Single changes to a minibinder against an S1 motif domain

The target is the S1 motif domain of polyribonucleotide nucleotidyltransferase from Nostoc punctiforme.

Target sequence: GDVYAGRITRIIPIGAFVEFLPGKEGMIHISQLADYRVGKVEDEVAVGDEVIIKVREIDNKGRINLTRL

Starting binder sequence: SNAEKAMKAFFKSAVKLGYDYVPEDSEKIIKKVVISMIDYLIDDDDKELKKILKKAVKKDPKAVRKLFKKVVKEHNQ

Predicted starting complex, target first:
């Protein structure tokens, strides 16, 4: 992994989607939002927030898993 | 049961992909998180599998979370 600046585009109960390159979207899983236990994604981030993230993994369906840690 | 086996298999796959956290706060939150996981990780053309898993978590969210914790523990061994 490379480090990217991205923007939160939507939030679901398991994570937050981030556009980090034009046409490229990944998701920060709730476990990757903070080094402490997070109860709700919306308590930590909001749509429109700028975040610094790193790509953890890209799975066999092309889902891009991101971390903020 | 078939529903329990399907849920265990789903959770094993999810945990391998890094989806390794379900909050213990309330049954409502457990259901929301597990349903979100099902919707994100299972393709839309697998509608019957989604329905079976969603029904199981709605019926007994705490038992489903206990199963999830066992899967996480086994994965970490």
């Amino acid at each position: 992994g490379d480090v990217y600046a991205g923007r939160i585009t939507r939030i679901i109960p398991i994570g937050a989607f981030v556009e980090f390159l034009p046409g490229k979207e990944g998701m920060i899983h709730i476990s990757q939002l903070a080094d402490y236990r997070v109860g709700k994604v919306e308590d930590e981030v909001a749509v429109g927030d700028e975040v610094i993230i790193k790509v953890r993994e890209i799975d066999n369906k092309g889902r891009i898993n991101l971390t903020r840690l | 049961s078939n529903a329990e086996k399907a849920m265990k298999a789903f959770f094993k796959s999810a945990v391998k992909l890094g989806y390794d956290y379900v909050p213990e706060d309330s049954e409502k939150i457990i259901k929301k998180v597990v349903i979100s996981m099902i919707d994100y990780l299972i393709d839309d053309d697998d509608k019957e599998l989604k329905k079976i898993l969603k029904k199981a978590v709605k019926k007994d969210p705490k038992a489903v979370r206990k199963l999830f914790k066992k899967v996480v523990k086994e994965h970490n061994q």

Nothing here rests on measurement; every structure and every effect on binding is predicted.

Round 1 tries M37R on the starting design, which is the running best for now. Under this change, binding to the target is predicted to be far worse. M37, in the binder's second helix, only grazes target I14, and with arginine there the binder cannot be placed with confidence. A charge probably sits poorly beside that nonpolar side chain.

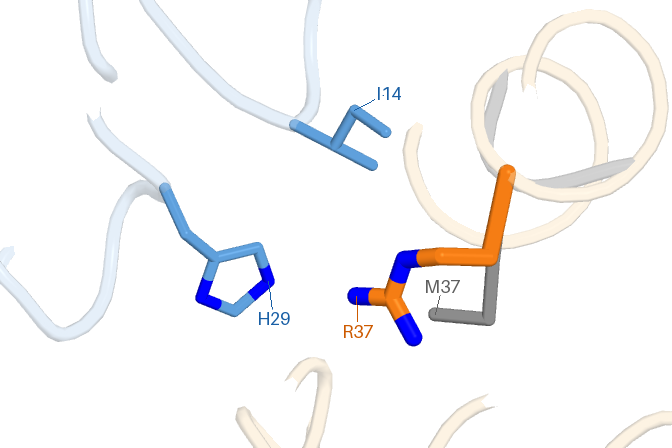
M37R laid onto the earlier design's pose near target I14 and H29, with the old side chain gray, the new one orange and target residues blue. Dashes in these pictures mark polar contacts in a single prediction; the description keeps to bonds found in a majority of the models.

In round 2, L41G makes for a far worse predicted binder. L41, in the same helix, hydrogen bonds to target R63 through its backbone, while the variant has no reliable placement. Glycine keeps the backbone atoms, so the likelier problem is that its flexibility and missing side chain unsettle the helix.

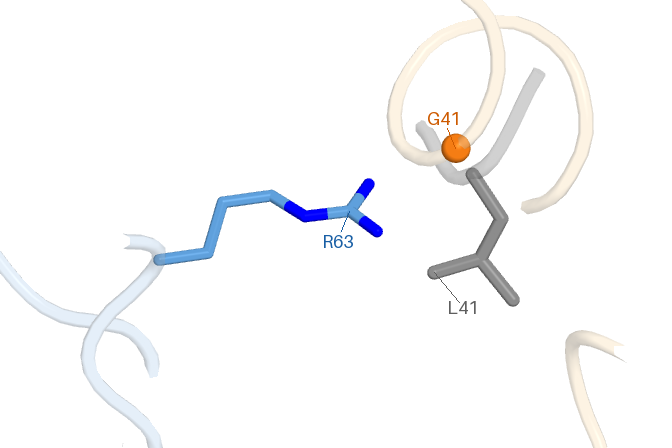
L41G shown with target R63.

In round 3, the binder bearing S36E is expected to engage the target far less tightly than the running best does. S36, also in the second helix, rests against target P13 and I14. Glutamate leaves the binding geometry uncertain, plausibly because a longer, charged side chain does not fit against this nonpolar loop.

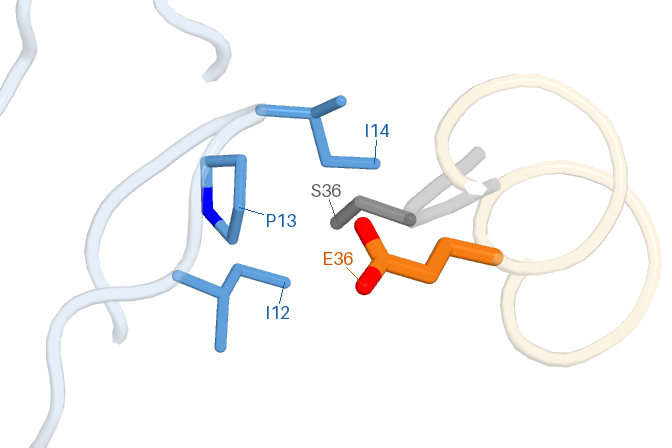
S36E shown with target I12, P13 and I14.

Under S36T, in round 4, modelled binding is far worse. Serine's fit against target P13 and I14 gives way to an unresolved complex. Threonine keeps the hydroxyl and adds only a methyl group, which suggests that even a small branch is unwelcome here.

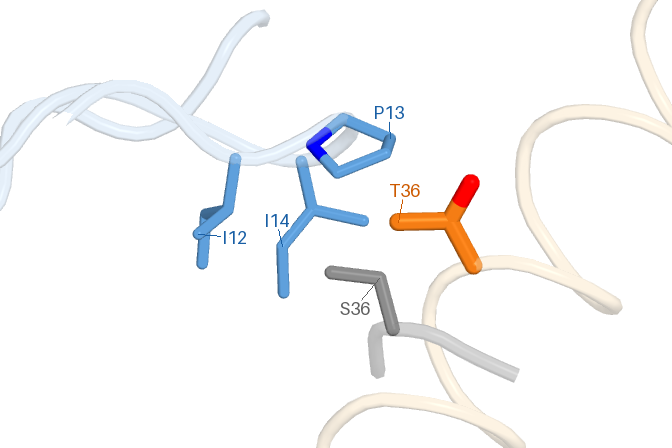
S36T beside target I12, P13 and I14.

Round 5 brings D20P, which makes for a much poorer predicted binder. D20 lies in a binder loop and only brushes target H29 and S31, and the proline variant has no dependable pose. Such light contacts explain little. Proline restricts the backbone, so it may distort the loop carrying the binder's Y19 and Y21, both of which meet the target.

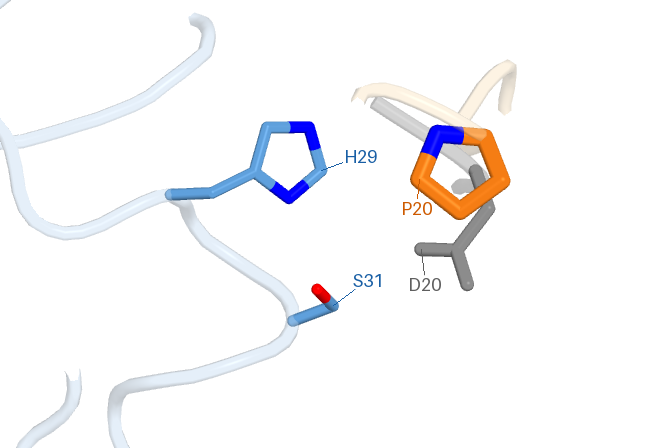
D20P shown with target H29 and S31.

In round 6, the binder bearing Y21M is predicted to hold the target less tightly than the running best does. Y21 lies against target I30 and R37 and hydrogen bonds to the backbone of target V38. With methionine, no trustworthy arrangement emerges. It offers nonpolar bulk, but probably cannot stand in for a ring tipped with a hydroxyl.

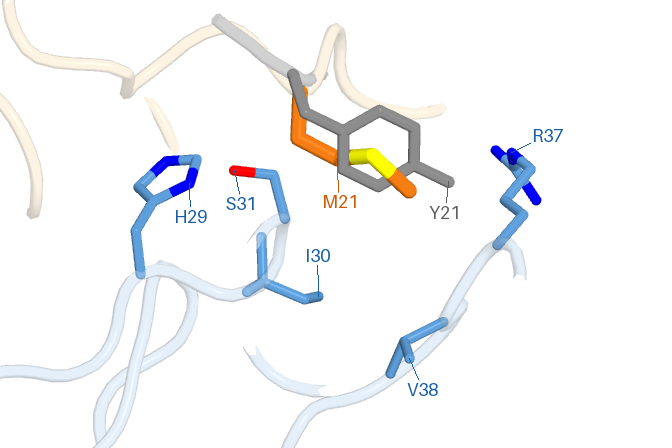
Y21M among target H29, I30, S31, R37 and V38.

Under S36G, in round 7, computed binding is far worse. The side chain that met target P13 and I14 is gone, and the binder's position becomes doubtful. Crowding cannot explain this result, so serine seems to contribute something itself, perhaps close contact or a steadier helix than glycine allows.

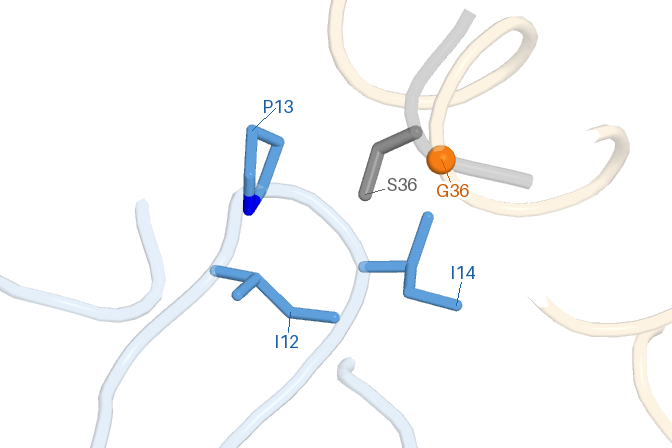
S36G near target I12, P13 and I14.

In round 8, S36W makes for a far worse binder in the prediction. The largest side chain replaces a small one against target P13 and I14, and no convincing complex results. With both larger and smaller residues faring badly, the site appears to call for something very close to serine's size.

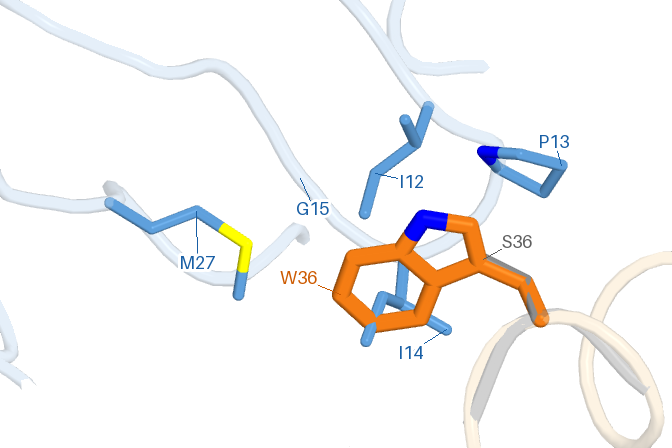
S36W laid onto the earlier design's pose, with target I12, P13, I14, G15 and M27.

In round 9, the binder bearing K32E is expected to engage the target more tightly than the running best does. K32, in the second helix, hardly reaches target P13, whereas E32 settles against it. Proline has no charge to pair with, so the gain may come from a closer fit or from altered electrostatics within the lysine-rich helix. K32E is carried forward.

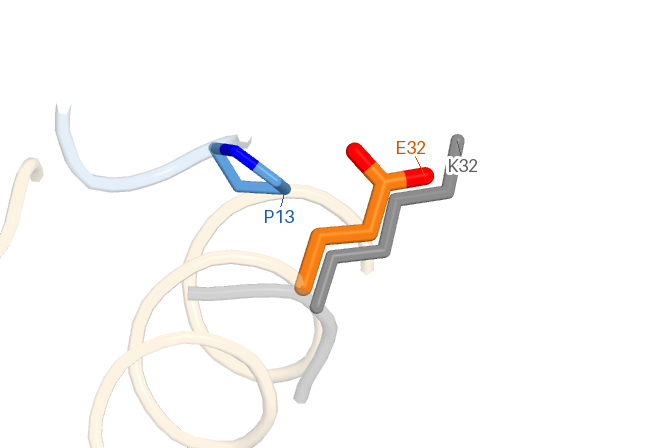
K32E shown with target P13.

Under Y40L, in round 10, binding is predicted to be far worse than for the new running best. From the second helix, Y40 contacts target I14, F17, M27 and R63, but the leucine variant cannot be positioned reliably. Hydrophobicity alone seems insufficient, and this largely nonpolar patch probably needs the reach and flat face of the ring.

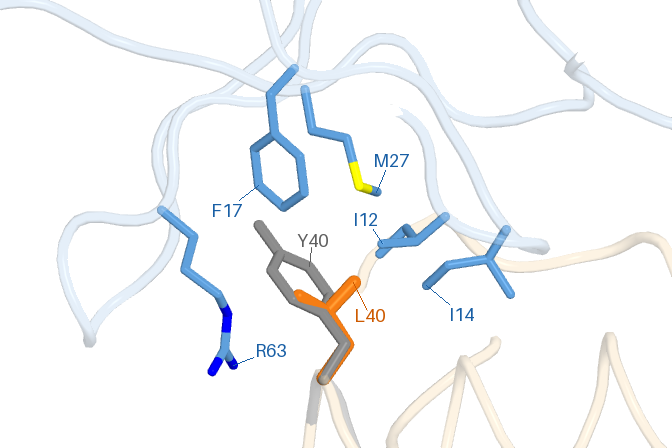
Y40L laid onto the earlier design's pose, with target I12, I14, F17, M27 and R63.

Round 11 tries Y40Q, which makes for a far worse modelled binder. No clear arrangement replaces tyrosine's contacts with target I14, F17, M27 and R63. Glutamine can hydrogen bond, but like leucine it lacks the broad aromatic surface that appears to suit this patch.

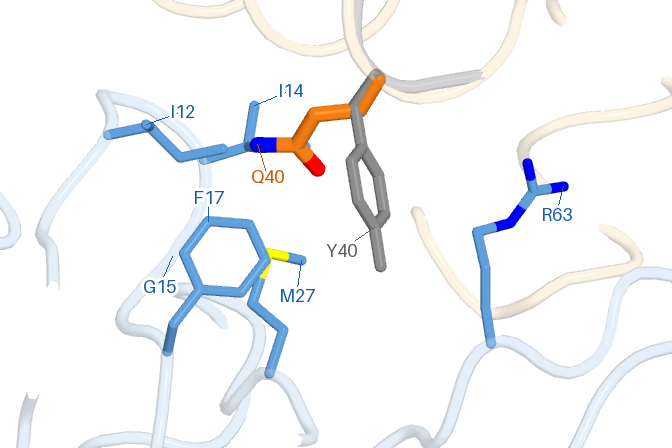
Y40Q laid onto the earlier design's pose, with target I12, I14, G15, F17, M27 and R63.

In round 12, the binder bearing D25E is predicted to engage the target far more tightly than the running best does. D25, a loop residue, skims target G39, while E25 has no lasting contact with the target. The gains lie elsewhere: binder Y21 and the backbone of binder V22 form hydrogen bonds to target R37, and binder M37 closes against target I14. Binder S36 loses a hydrogen bond to the backbone of target I14. The effect therefore looks indirect, with the longer side chain perhaps letting the loop settle differently while keeping its charge. D25E joins K32E in the running best.

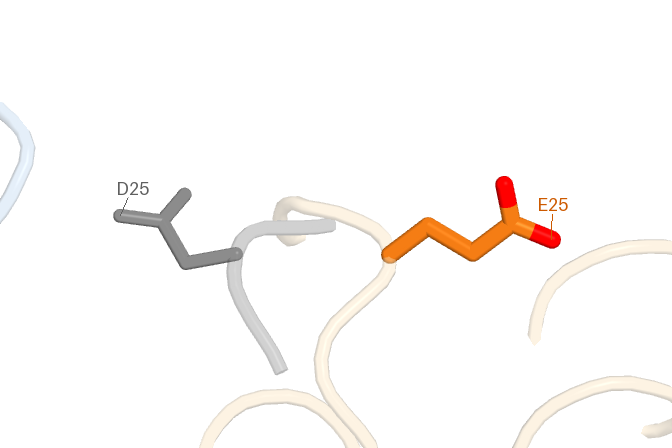
D25E with the old binder laid onto the new pose and no target residue close enough to be drawn.

Under Y21F, in round 13, computed binding is far worse. Only a hydroxyl is removed, yet F21 keeps just the packing against target R37, losing the contact with target I30 and the hydrogen bonds to R37 and the V38 backbone. Binder V22 also loses its bond to target R37. Binder Y19 now meets target M27 and binder D20 hydrogen bonds to target S31, but these do not compensate. The hydroxyl probably anchors the loop.

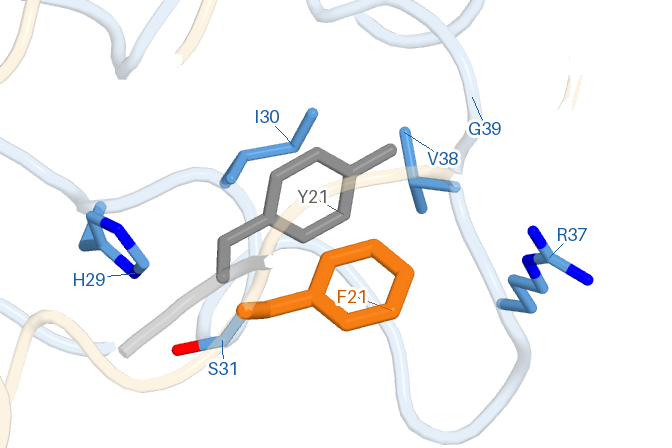
Y21F among target H29, I30, S31, R37, V38 and G39.

In round 14, Y40E makes for a far worse predicted binder. Tyrosine's seat on target I14, F17, M27 and R63 gives way to an uncertain pose. Glutamate could in principle pair with R63, but losing the ring and bringing a charge to the nonpolar residues probably costs more than such a pair could repay.

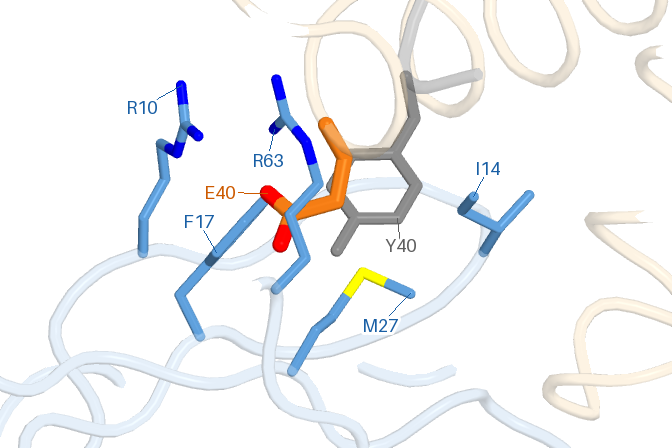
Y40E shown with target R10, I14, F17, M27 and R63.

In round 15, the binder bearing Y21N is expected to hold the target far less tightly than the running best does. Where tyrosine engages target I30, R37 and V38, asparagine yields no credible placement. It is polar but probably too short to make the same bonds. Together with methionine and phenylalanine, it suggests that this site needs a hydroxyl held at the end of a ring.

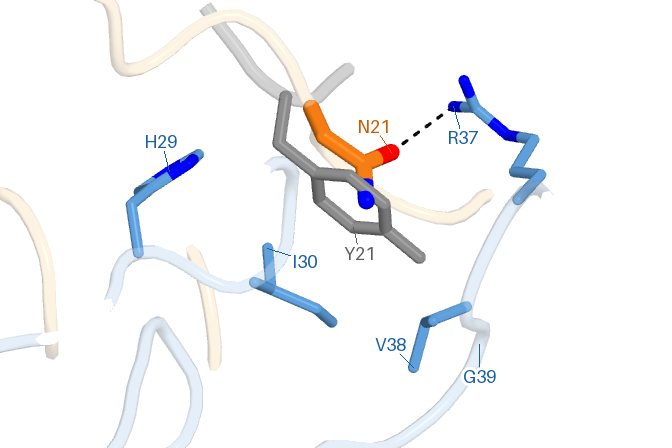
Y21N near target H29, I30, R37, V38 and G39.

Round 16 returns to S36W, now alongside K32E and D25E, and under it modelled binding is far worse. Serine still sits against target P13 and I14, and tryptophan again leaves the complex unresolved. The intervening changes have apparently opened no room here.

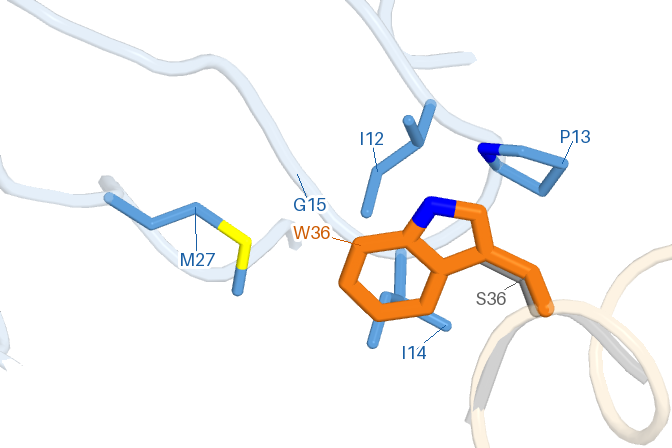
S36W overlaid on the earlier design's pose beside target I12, P13, I14, G15 and M27.

In round 17, V33F makes for a better predicted binder. V33, in the second helix, makes only glancing contact with target P13 and I14. F33 presses against both and reaches target I30, while binder M37 gives up its packing against target I14. The ring probably fills nonpolar space that valine is too short to occupy. V33F is carried forward.

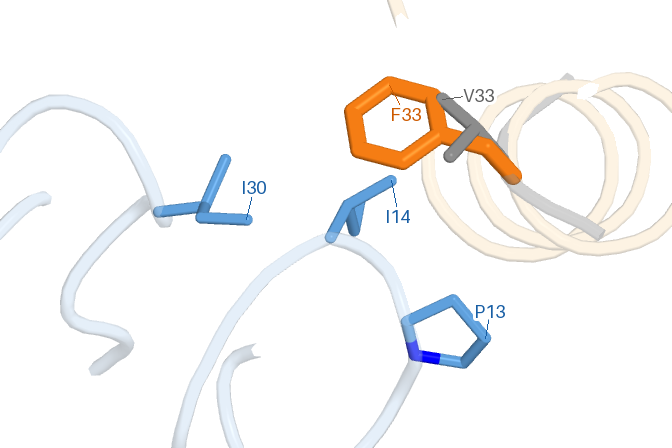
V33F shown with target P13, I14 and I30.

In round 18, the binder bearing Y19L is predicted to engage the target far less tightly than the running best does. Y19, in the binder's loop, leans on target H29 and hydrogen bonds to target N65. Leucine keeps the H29 contact but cannot make that bond, and new packing between binder L17 and target D59 does not make up for it. The lost bond is a likely cause, although ring and hydroxyl leave together and their roles cannot be separated.

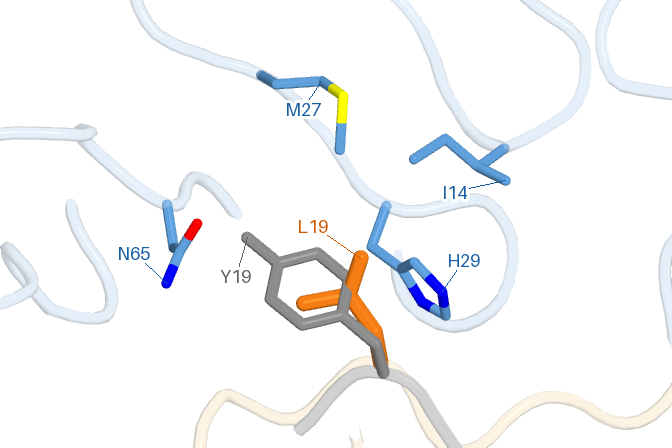
Y19L among target I14, M27, H29 and N65.

The best design overall carries K32E, D25E and V33F. It is predicted to bind far better than the start, and its interface is modelled with confidence.

Final binder sequence: SNAEKAMKAFFKSAVKLGYDYVPEESEKIIKEFVISMIDYLIDDDDKELKKILKKAVKKDPKAVRKLFKKVVKEHNQ

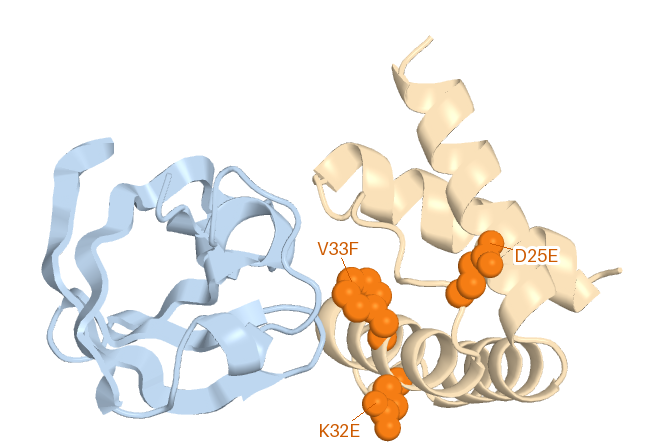
The whole final complex, with the target pale blue, the binder pale orange and the side chains changed by K32E, D25E and V33F as orange spheres.

The predictions favor a binder that covers the target's nonpolar surface with a helix and meets its polar groups with a loop. On the helix, they favor tyrosine at 40 over target I14, F17, M27 and R63, phenylalanine at 33 against target P13, I14 and I30, and a small serine at 36 beside target P13 and I14. Glutamate is preferred to lysine at 32.

In the loop, they favor tyrosines that both pack and hydrogen bond: Y19 with target H29 and N65, and Y21 with target I30, R37 and the V38 backbone. In the final design, target R37 also bonds to the backbone of binder V22 and forms a salt bridge with binder E24. Glutamate is preferred to aspartate at 25, apparently for its effect on its neighbors.

The predictions argue against trading the tyrosines at 19, 21 and 40 for non-aromatic residues, dropping the hydroxyl at 21, or making residue 36 larger or smaller. They also disfavor arginine at 37, proline at 20 and glycine at 41, so even a binder side chain with little direct contact should not be assumed free to change.